Changes to a nanobody designed against sentrin-specific protease 1

The target is sentrin-specific protease 1 from Schizaphis graminum, possibly a single domain of it.

Target sequence: MKNVFAYDKLIIPTLLKGNHWTFTAVNIKSRSITLYDSLKSSFYEDQIHLLVEFLNEAYNKYEKPDVEQKLQWILNFGDSPLQYNTYDCGVFTCTNAKHVLLEKPLYYTQEDAPLLRHRITYEVLHNILLPTPDSP

Starting nanobody, numbered sequentially like the target: EVQLLESGGGLVQPGGSLRLSCAASGRITSGDDMAWFRQAPGKERELVSEITSDGDINYADSVKGRFTISRDNSKNTLYLQMNSLKPEDTAVYYCNAELRGPLYTWIYWGQGTLVTVSS

Backbone model:
């Protein structure tokens, strides 16, 4: 297993309740964990507890500080656009993850989902990423 | 579920006053840190005032003497009394809560309320 602290950011896809995709972004340098959920669910506690324990154990194992550390992680919700249906969570999750990794704003809405779905399909079929604008 | 809902923003003339309210629900209690932040167009969000869990109160230098933060624990509501308002106070004001736990700290934000100070 690689040292996750060698990276700037981690993107962790998460399937809530077996039927709803979300993702969690970890910013390694700022010690922050951001939850992106287009339905604003409330069932994260067990997963966050395990993630924080994993990150603290990995830090002490691979970074080998002089004194064992318990890192202070800051948790928040990301500003995901709101999903109004039951079937577009994958589109929101992929779009949110792409924008977060490319440091682009999340200026899209449910109305954009059909276009975004086509763009994701094209990106997957051709193994590329299409450009993402900086503004609405 | 934890929610923060701001209200009380609006348009006011220089020298005027406004009182902002932030109604908290869910897990937020009087034992948590609460604060007001603001973000002017094109600028980063900045701390305006906070009440810590210990009851300590802090203000940004730019608002000392003009703004007063308070908390009504019976209503689970945070207030910001803003007096002697200036054009530079124009911003979206956000309520913030920090829920400190043994393993990590949750940070919650409201959606914001717009304050415009203009002639």
């Amino acid at each position: 297993m690689k040292n996750v602290f060698a990276y700037d950011k981690l993107i962790i896809p998460t399937l809530l309740k077996g039927n709803h995709w979300t993702f969690t972004a970890v910013n390694i340098k700022s010690r922050s964990i951001t939850l992106y959920d287009s339905l604003k669910s409330s069932f994260y506690e067990d997963q966050i507890h395990l993630l924080v324990e994993f990150l603290n154990e990995a830090y002490n194992k691979y970074e080998k500080p002089d004194v064992e550390q318990k890192l202070q992680w800051i948790l928040n919700f990301g500003d995901s656009p709101l999903q109004y249906n039951t079937y577009d969570c994958g589109v929101f999750t992929c779009t949110n993850a792409k924008h977060v990794l490319l440091e682009k704003p999340l200026y899209y809405t449910q109305e954009d989902a059909p276009l975004l779905r086509h763009r994701i399909t094209y990106e997957v079929l051709h193994n590329i990423l299409l450009p993402t604008p900086d503004s609405p | 579920e934890v929610q923060l809902l701001e209200s009380g923003g609006g348009l006011v003339q220089p020298g005027g006053s406004l009182r902002l309210s932030c109604a908290a629900s869910g897990r937020i209690t009087s034992g948590d840190d609460m604060a007001w932040f603001r973000q002017a167009p094109g600028k980063e969000r900045e701390l305006v005032s906070e009440i810590t869990s210990d009851g300590d109160i802090n203000y940004a230098d730019s608002v000392k003497g003009r703004f007063t933060i308070s908390r009504d624990n019976s209503k689970n509501t945070l207030y910001l009394q803003m007096n002697s308002l200036k054009p530079e106070d124009t911003a979206v004001y956000y309520c913030n809560a920090e829920l400190r736990g043994p393993l990590y700290t949750w940070i919650y934000w409201g959606q914001g309320t717009l304050v415009t100070v203009s002639s």

All structures and binding effects described here are computed predictions, and none is a laboratory measurement.

1. Leu103 to Glu and Trp106 to Leu, both in the binder's CDR3. This mutant is predicted to bind the target more tightly than the starting design. Leu103 only packs against target His49, whereas Glu103 keeps that contact and adds a hydrogen bond, a natural pairing of carboxylate and imidazole. Trp106 spreads over target Leu35, Leu75, Asn76 and Phe77, while the smaller Leu106 touches just Leu75 and Phe77. Elsewhere, the backbone of binder Pro102 gains a hydrogen bond to target Lys70, and binder Tyr104 loses contact with target Val52. Neither change can be credited alone. Both are carried forward, making this the best design so far.

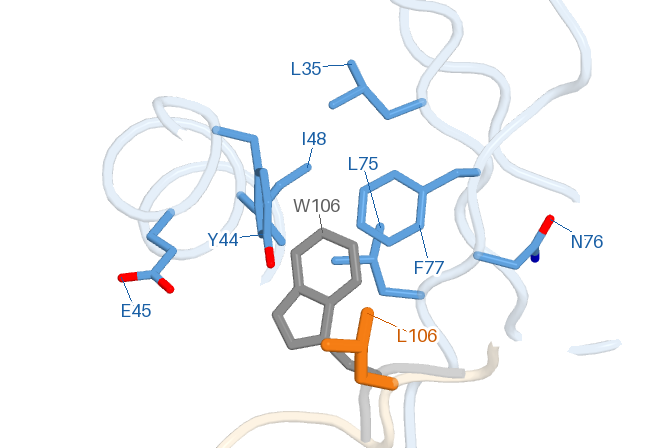
Trp106 to Leu near target Leu35, Leu75, Asn76 and Phe77, with the old side chain in gray, the new one in orange and target residues in blue. Here and below, any dashes link polar atoms that lie close in one sampled model; the text counts only contacts that most of the models share.

2. Arg27 to Met in CDR1, with Leu106 to Tyr and Tyr108 to Val in CDR3. The binder with these changes is expected to underperform the best design so far. It has no reliable modelled pose, so only the old contacts offer clues. Arg27 forms a salt bridge with target Glu45 and a hydrogen bond to target Tyr44, which the nonpolar methionine cannot reproduce. Tyr106 puts a large ring where leucine meets target Leu75 and Phe77, and Val108 removes a ring that lies against Phe77. Any of these could contribute, and none is kept.

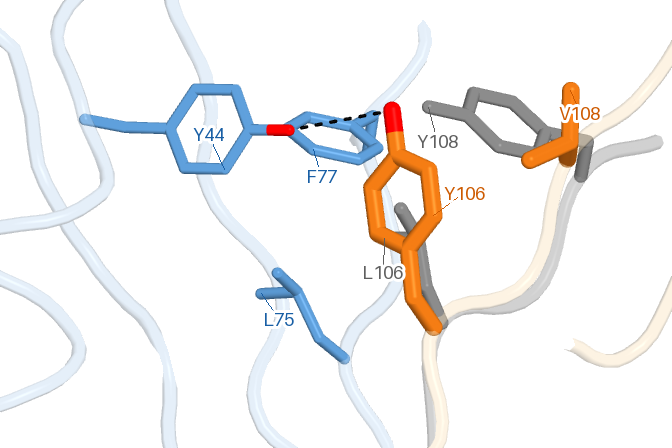
Leu106 to Tyr and Tyr108 to Val, with target Tyr44, Leu75 and Phe77.

3. Glu103 to Asp and Thr105 to Pro, both in CDR3. The mutant's predicted affinity falls far below that of the best design so far. Its placement on the target is uncertain. Thr105 makes backbone hydrogen bonds with target Trp73 and Leu75, pairing with the target like an added β-strand. Proline lacks an amide hydrogen and would probably disrupt that pairing. Aspartate retains the charge of Glu103 but is shorter and may reach target His49 less well. The two effects cannot be separated, and both changes are dropped.

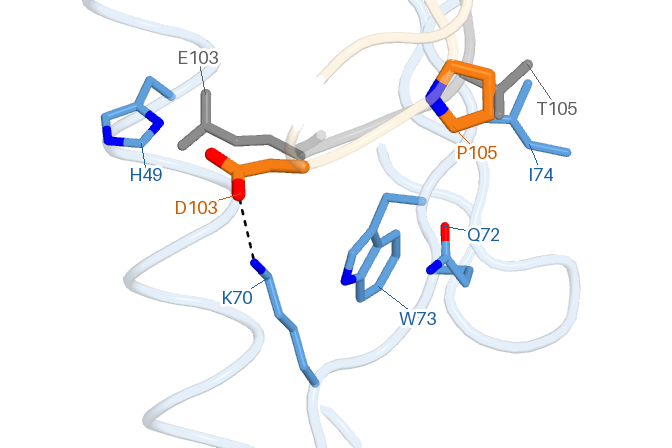
Glu103 to Asp and Thr105 to Pro, with target His49, Gln72, Trp73 and Ile74.

4. Leu106 to Phe in CDR3. Computed affinity is diminished relative to the best design so far. Phe106 keeps leucine's contacts with target Leu75 and Phe77 and also reaches Leu35, Tyr44 and Asn76. Binder Tyr104 regains target Val52 and binder Thr105 now packs against target Ile74, but the hydrogen bond from binder Pro102 to target Lys70 disappears. Wider contact therefore need not mean a better fit. That bond is also absent with Trp106, so a bulky ring here may shift the loop unfavorably. Leu106 stays.

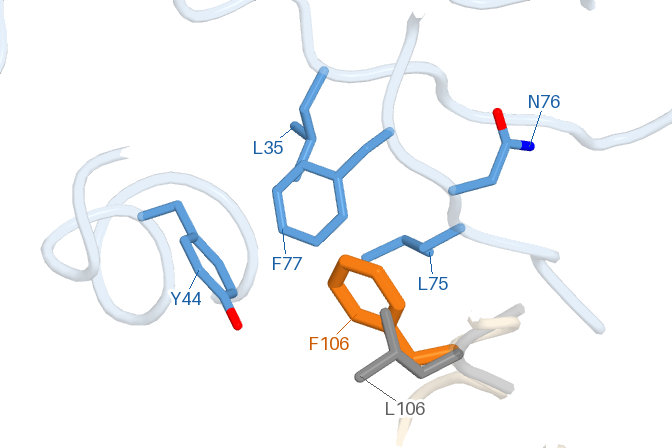
Leu106 to Phe, with target Leu35, Tyr44, Leu75, Asn76 and Phe77.

5. Arg27 to Tyr in CDR1, with Tyr104 to Trp and Thr105 to Gln in CDR3. The prediction is of a much poorer binder than the best design so far. No dependable pose emerges. Tyr27 cannot replace arginine's salt bridge to target Glu45. Tyr104 nestles against target Ile48, Trp73 and Leu75, where tryptophan may be too large. Gln105 could in principle keep the backbone bonds to target Trp73 and Leu75, though it lacks threonine's strong preference for strands. The cause remains unresolved, and the mutant is set aside.

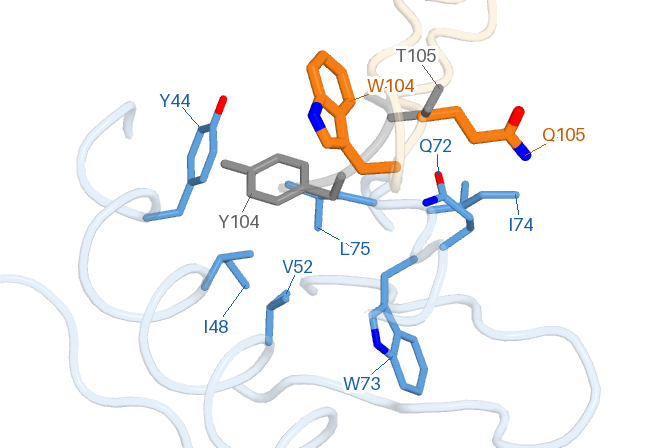
Tyr104 to Trp and Thr105 to Gln, overlaid on the earlier design's pose, with target Ile48, Val52, Trp73 and Leu75.

6. Tyr104 to Glu in CDR3. This mutant is predicted to bind far less tightly than the best design so far. It cannot be placed on the target with confidence, but the single change shows that position 104 matters. The tyrosine ring covers a hydrophobic patch formed by target Ile48, Trp73 and Leu75. Glutamate would remove that ring and bring a charge, costly to strip of water, against nonpolar side chains and near target Glu45. Tyr104 is retained.

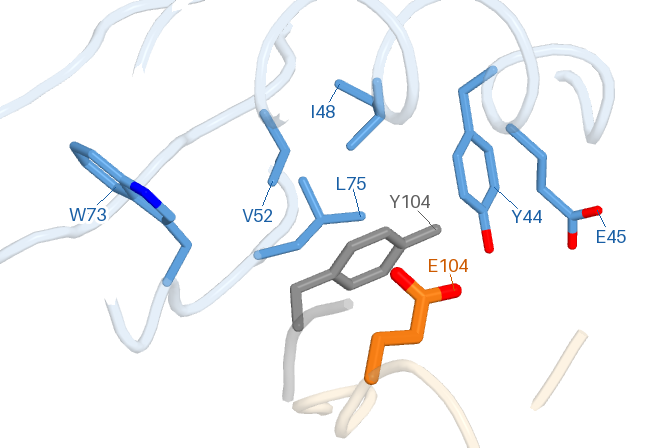
Tyr104 to Glu, overlaid on the earlier design's pose, with target Glu45, Ile48, Trp73 and Leu75.

7. Tyr104 to Val, Ile107 to Met and Tyr108 to Val, all in CDR3. The binder with these changes is modelled as weaker than the best design so far. Val104 still touches target Trp73 but no longer reaches Ile48 or Leu75. Val108 gives up the contact with target Phe77, and binder Pro102 loses its bond to target Lys70. Met107 behaves like isoleucine, packing on target Ile74 and keeping the backbone bond with Leu75. The lost aromatic packing is a plausible cause, although no change is isolated. None is carried forward.

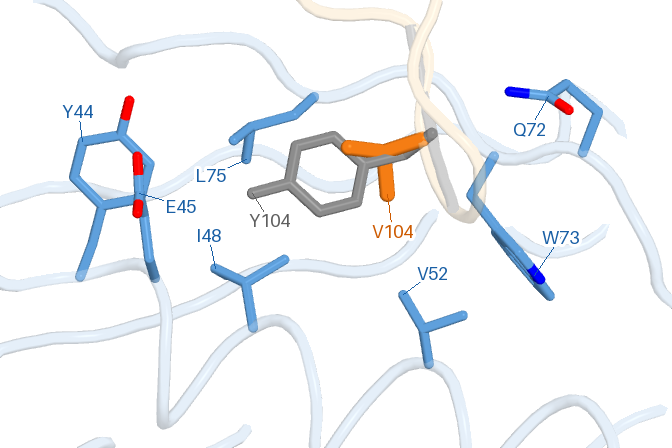
Tyr104 to Val, with target Ile48, Val52, Trp73 and Leu75.

8. Pro102 to Tyr in CDR3. The mutant's predicted affinity stays about level with that of the best design so far. Both residues form a hydrogen bond to target Lys70 through their backbone, and the tyrosine ring finds no additional partner. A main-chain contact can survive a very different side chain, which probably explains the tolerance. With nothing gained, Pro102 remains.

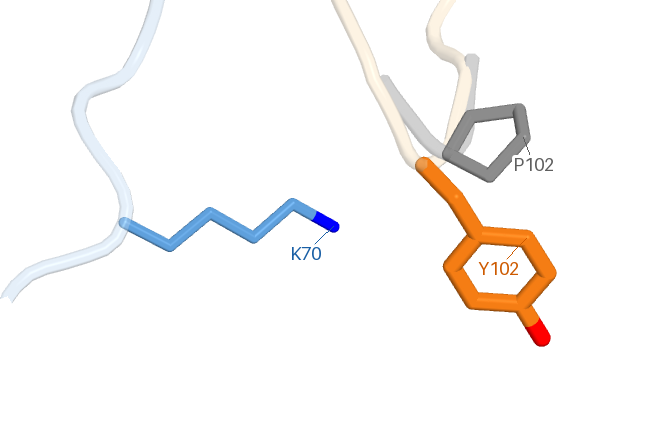
Pro102 to Tyr, with target Lys70.

9. Thr105 to Gly in CDR3. Computed affinity is greatly diminished relative to the best design so far. The mutant has no trustworthy pose. Thr105 also binds through its backbone, to target Trp73 and Leu75, and glycine has the atoms needed for those bonds. Glycine is very flexible, however, and forms strands poorly. The likely inference is that a side chain here helps hold the loop in the extended shape that pairing requires. The change is discarded.

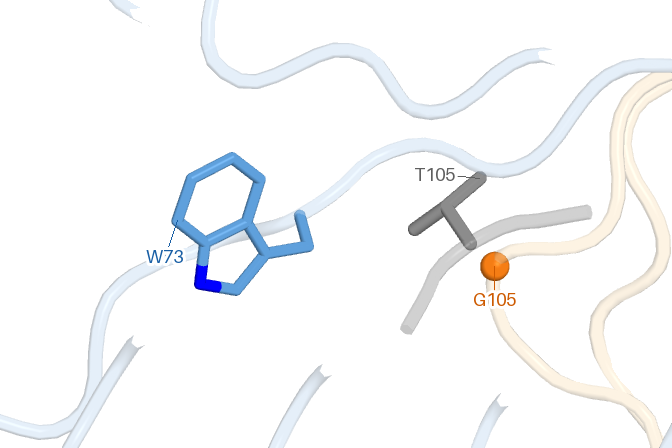
Thr105 to Gly, overlaid on the earlier design's pose, with target Trp73.

10. Leu106 to Val in CDR3. The prediction is of a better binder than the best design so far. Val106 packs against target Leu75 and Phe77 just as leucine does, so the contacts do not explain the gain. Valine is compact and β-branched, and may steady the strand conformation without crowding the surface. That would agree with phenylalanine faring worse than leucine. Val106 is carried forward in the new best design so far.

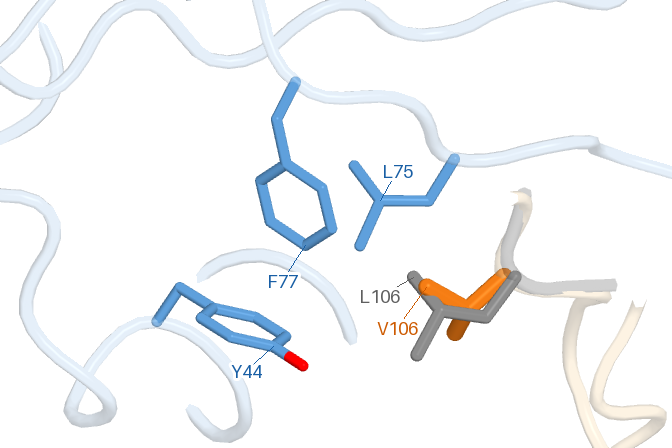
Leu106 to Val, with target Tyr44, Leu75 and Phe77.

11. Arg100 to Lys, Thr105 to His and Ile107 to Gln, all in CDR3. This mutant is predicted to bind about as well as the best design so far. Neither residue at position 100 makes steady contact with the target. His105 preserves the backbone bonds with target Trp73 and Leu75, and adds packing and a hydrogen bond with Gln72. Gln107, like isoleucine, lies against target Ile74 and bonds to the Leu75 backbone. The strand pairing thus accepts these polar side chains, but the added contacts bring no net benefit here. The changes are not adopted.

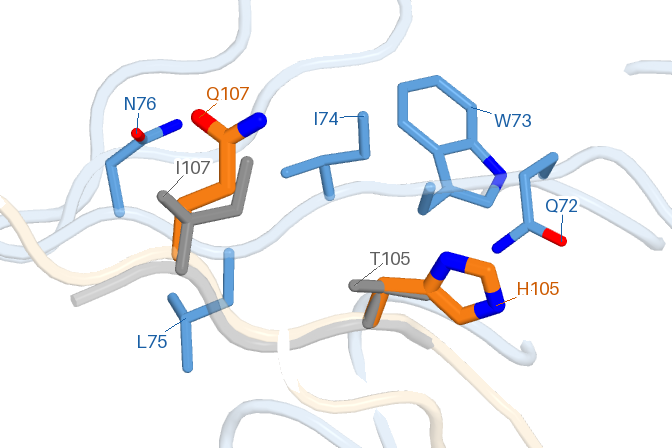
Thr105 to His and Ile107 to Gln, with target Gln72, Trp73, Ile74 and Leu75.

12. Leu99 to Ile, Thr105 to His and Ile107 to Gln, all in CDR3. The binder with these changes is expected to roughly match the best design so far. Position 99 has no stable target contact before or after. His105 and Gln107 again preserve the backbone pairing, and His105 packs against target Gln72, this time without a hydrogen bond. Binder Arg27 loses its salt bridge to target Glu45, and binder Glu103 comes close to the like-charged target Glu53. Small gains and losses may cancel, and the best design so far is unchanged.

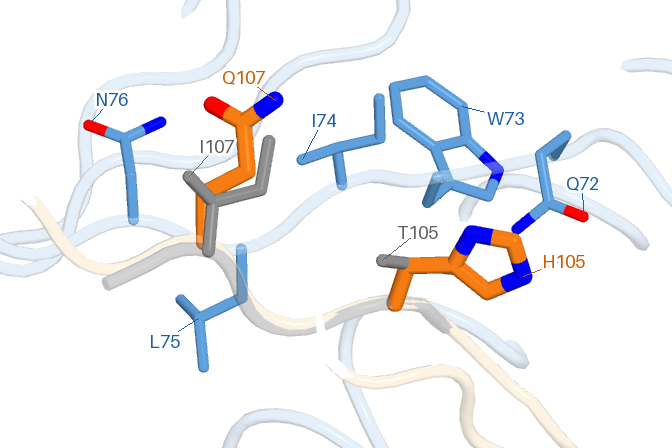
Thr105 to His and Ile107 to Gln, with target Gln72, Ile74, Leu75 and Asn76.

13. Glu103 to Ser and Thr105 to Leu, both in CDR3. The mutant's predicted affinity drops sharply from that of the best design so far. Its binding pose is unresolved. Serine is uncharged and probably too short to reproduce the hydrogen bond and packing of Glu103 with target His49. Leucine could keep the backbone bonds to target Trp73 and Leu75, but its side chain lacks the polar group that threonine and histidine offer. Either change may be responsible, and neither is kept.

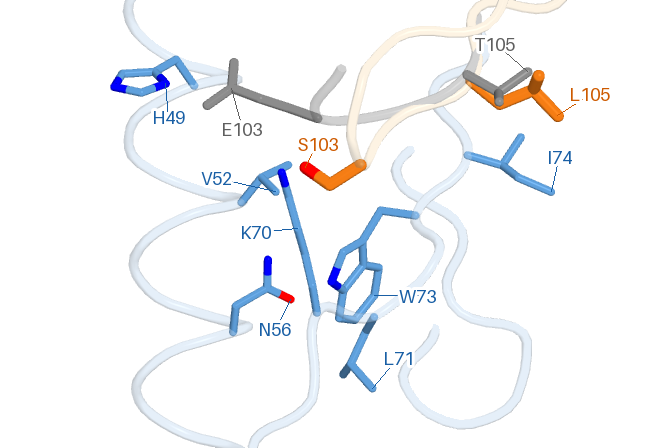
Thr105 to Leu and Glu103 to Ser, overlaid on the earlier design's pose, with target His49, Val52, Trp73 and Ile74.

14. Glu98 to Leu, Thr105 to His and Ile107 to Gln, all in CDR3. Computed affinity is improved over the best design so far. Glu98 has no steady target contact, and Leu98 only grazes target Ile74. His105 forms a hydrogen bond to target Gln72, while Gln107 keeps its packing on target Ile74 and adds a hydrogen bond to Asn76. The backbone pairing is intact. Since mutants 11 and 12 share the latter two changes without improving, Leu98 may help, perhaps by removing a charge beside a nonpolar residue. It is not tested alone, however, so the gain belongs to the combination. All three changes enter the best design so far.

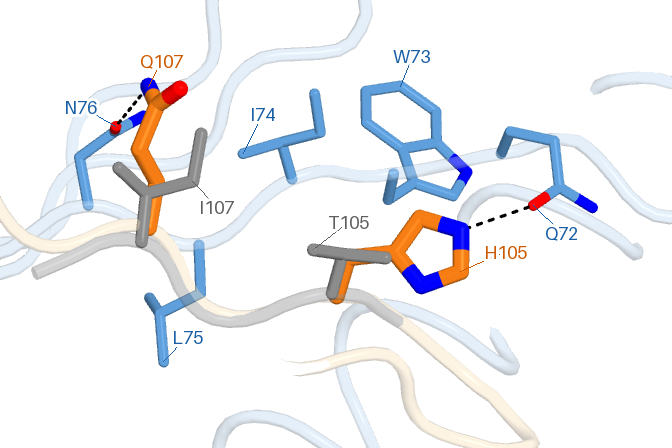
Ile107 to Gln and Thr105 to His, with target Gln72, Ile74, Leu75 and Asn76.

15. Leu99 to Ile in CDR3. The prediction is of a binder on par with the best design so far. Neither side chain holds a contact with the target, and the two are alike in size and hydrophobicity, so little effect is to be expected. Leu99 is left in place.

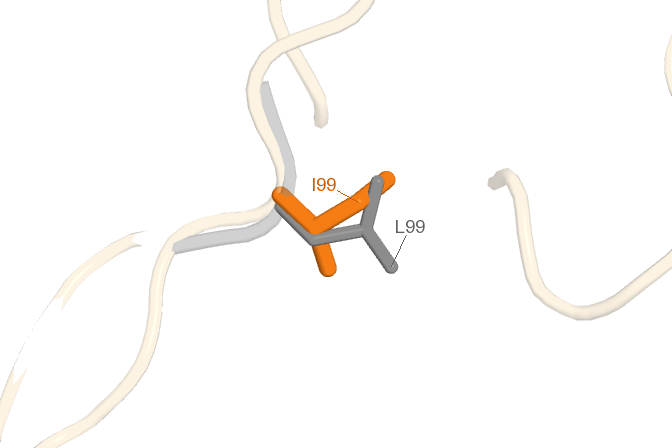
Leu99 to Ile, with no target residue near enough to be drawn.

16. Tyr104 to Thr in CDR3. This mutant is predicted to bind much less tightly than the best design so far. In that design Tyr104 packs against target Ile48, Val52, Trp73 and Leu75, of which Thr104 reaches only Trp73. Binder Glu103 picks up a contact with target Val52, but binder Pro102 loses its bond to target Lys70. The pattern resembles that of Val104 and suggests that a short side chain cannot fill the space between the target's helix and strand. Tyr104 stays.

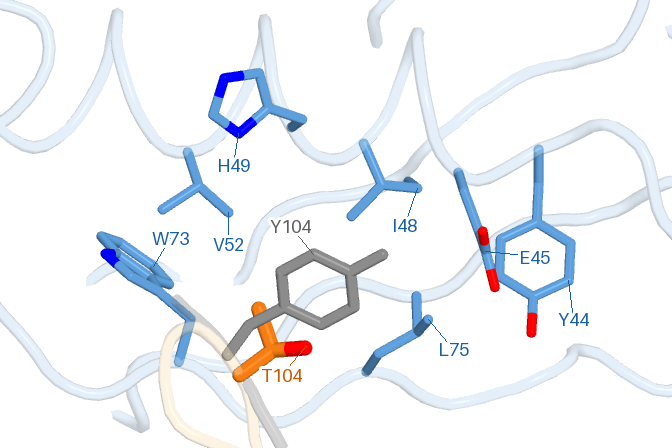
Tyr104 to Thr, with target Ile48, Val52, Trp73 and Leu75.

17. Pro102 to Asp and Tyr104 to Ser, both in CDR3. The binder with these changes is expected to fall far short of the best design so far. No convincing pose is found. Asp102 could in principle keep the backbone bond to target Lys70, as Tyr102 does. Ser104 is small and polar, and would leave target Ile48, Val52, Trp73 and Leu75 largely uncovered. Given the result with Thr104, serine is the likelier cause, though aspartate may contribute. Both changes are dropped.

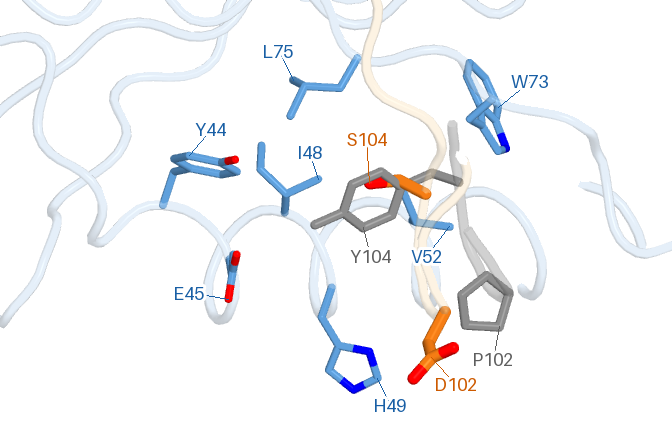
Tyr104 to Ser and Pro102 to Asp, overlaid on the earlier design's pose, with target Ile48, Val52, Trp73 and Leu75.

The best design overall is mutant 14, which differs from the start by Glu98 to Leu, Leu103 to Glu, Thr105 to His, Trp106 to Val and Ile107 to Gln. It is predicted to bind far better than the starting design, and its modelled interface carries moderate confidence.

Final sequence: EVQLLESGGGLVQPGGSLRLSCAASGRITSGDDMAWFRQAPGKERELVSEITSDGDINYADSVKGRFTISRDNSKNTLYLQMNSLKPEDTAVYYCNALLRGPEYHVQYWGQGTLVTVSS

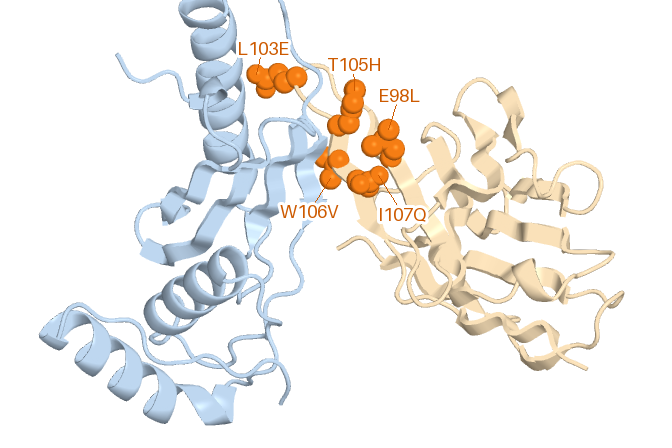
The whole final complex, with the target in pale blue, the binder in pale orange and the side chains that differ from the start as orange spheres.

Against this target, the predictions favor a CDR3 whose backbone at positions 105 and 107 pairs with target Trp73 and Leu75. They favor tyrosine at binder position 104, covering target Ile48, Val52, Trp73 and Leu75, and a compact hydrophobic residue at 106, with valine the best of those tried. The preferred design also has Glu103 bonded to target His49, His105 to target Gln72 and Gln107 to target Asn76, together with Leu98, though none of these is tested alone. It retains binder Arg27 against target Glu45 and binder Tyr108 against target Phe77, both replaced only within poorer combinations. Binder position 102, which meets target Lys70 through its backbone, tolerates tyrosine, and position 99 tolerates isoleucine. The predictions argue against short or charged residues at 104, glycine and probably proline at 105, and bulky aromatic rings at 106, even where these touch more of the target.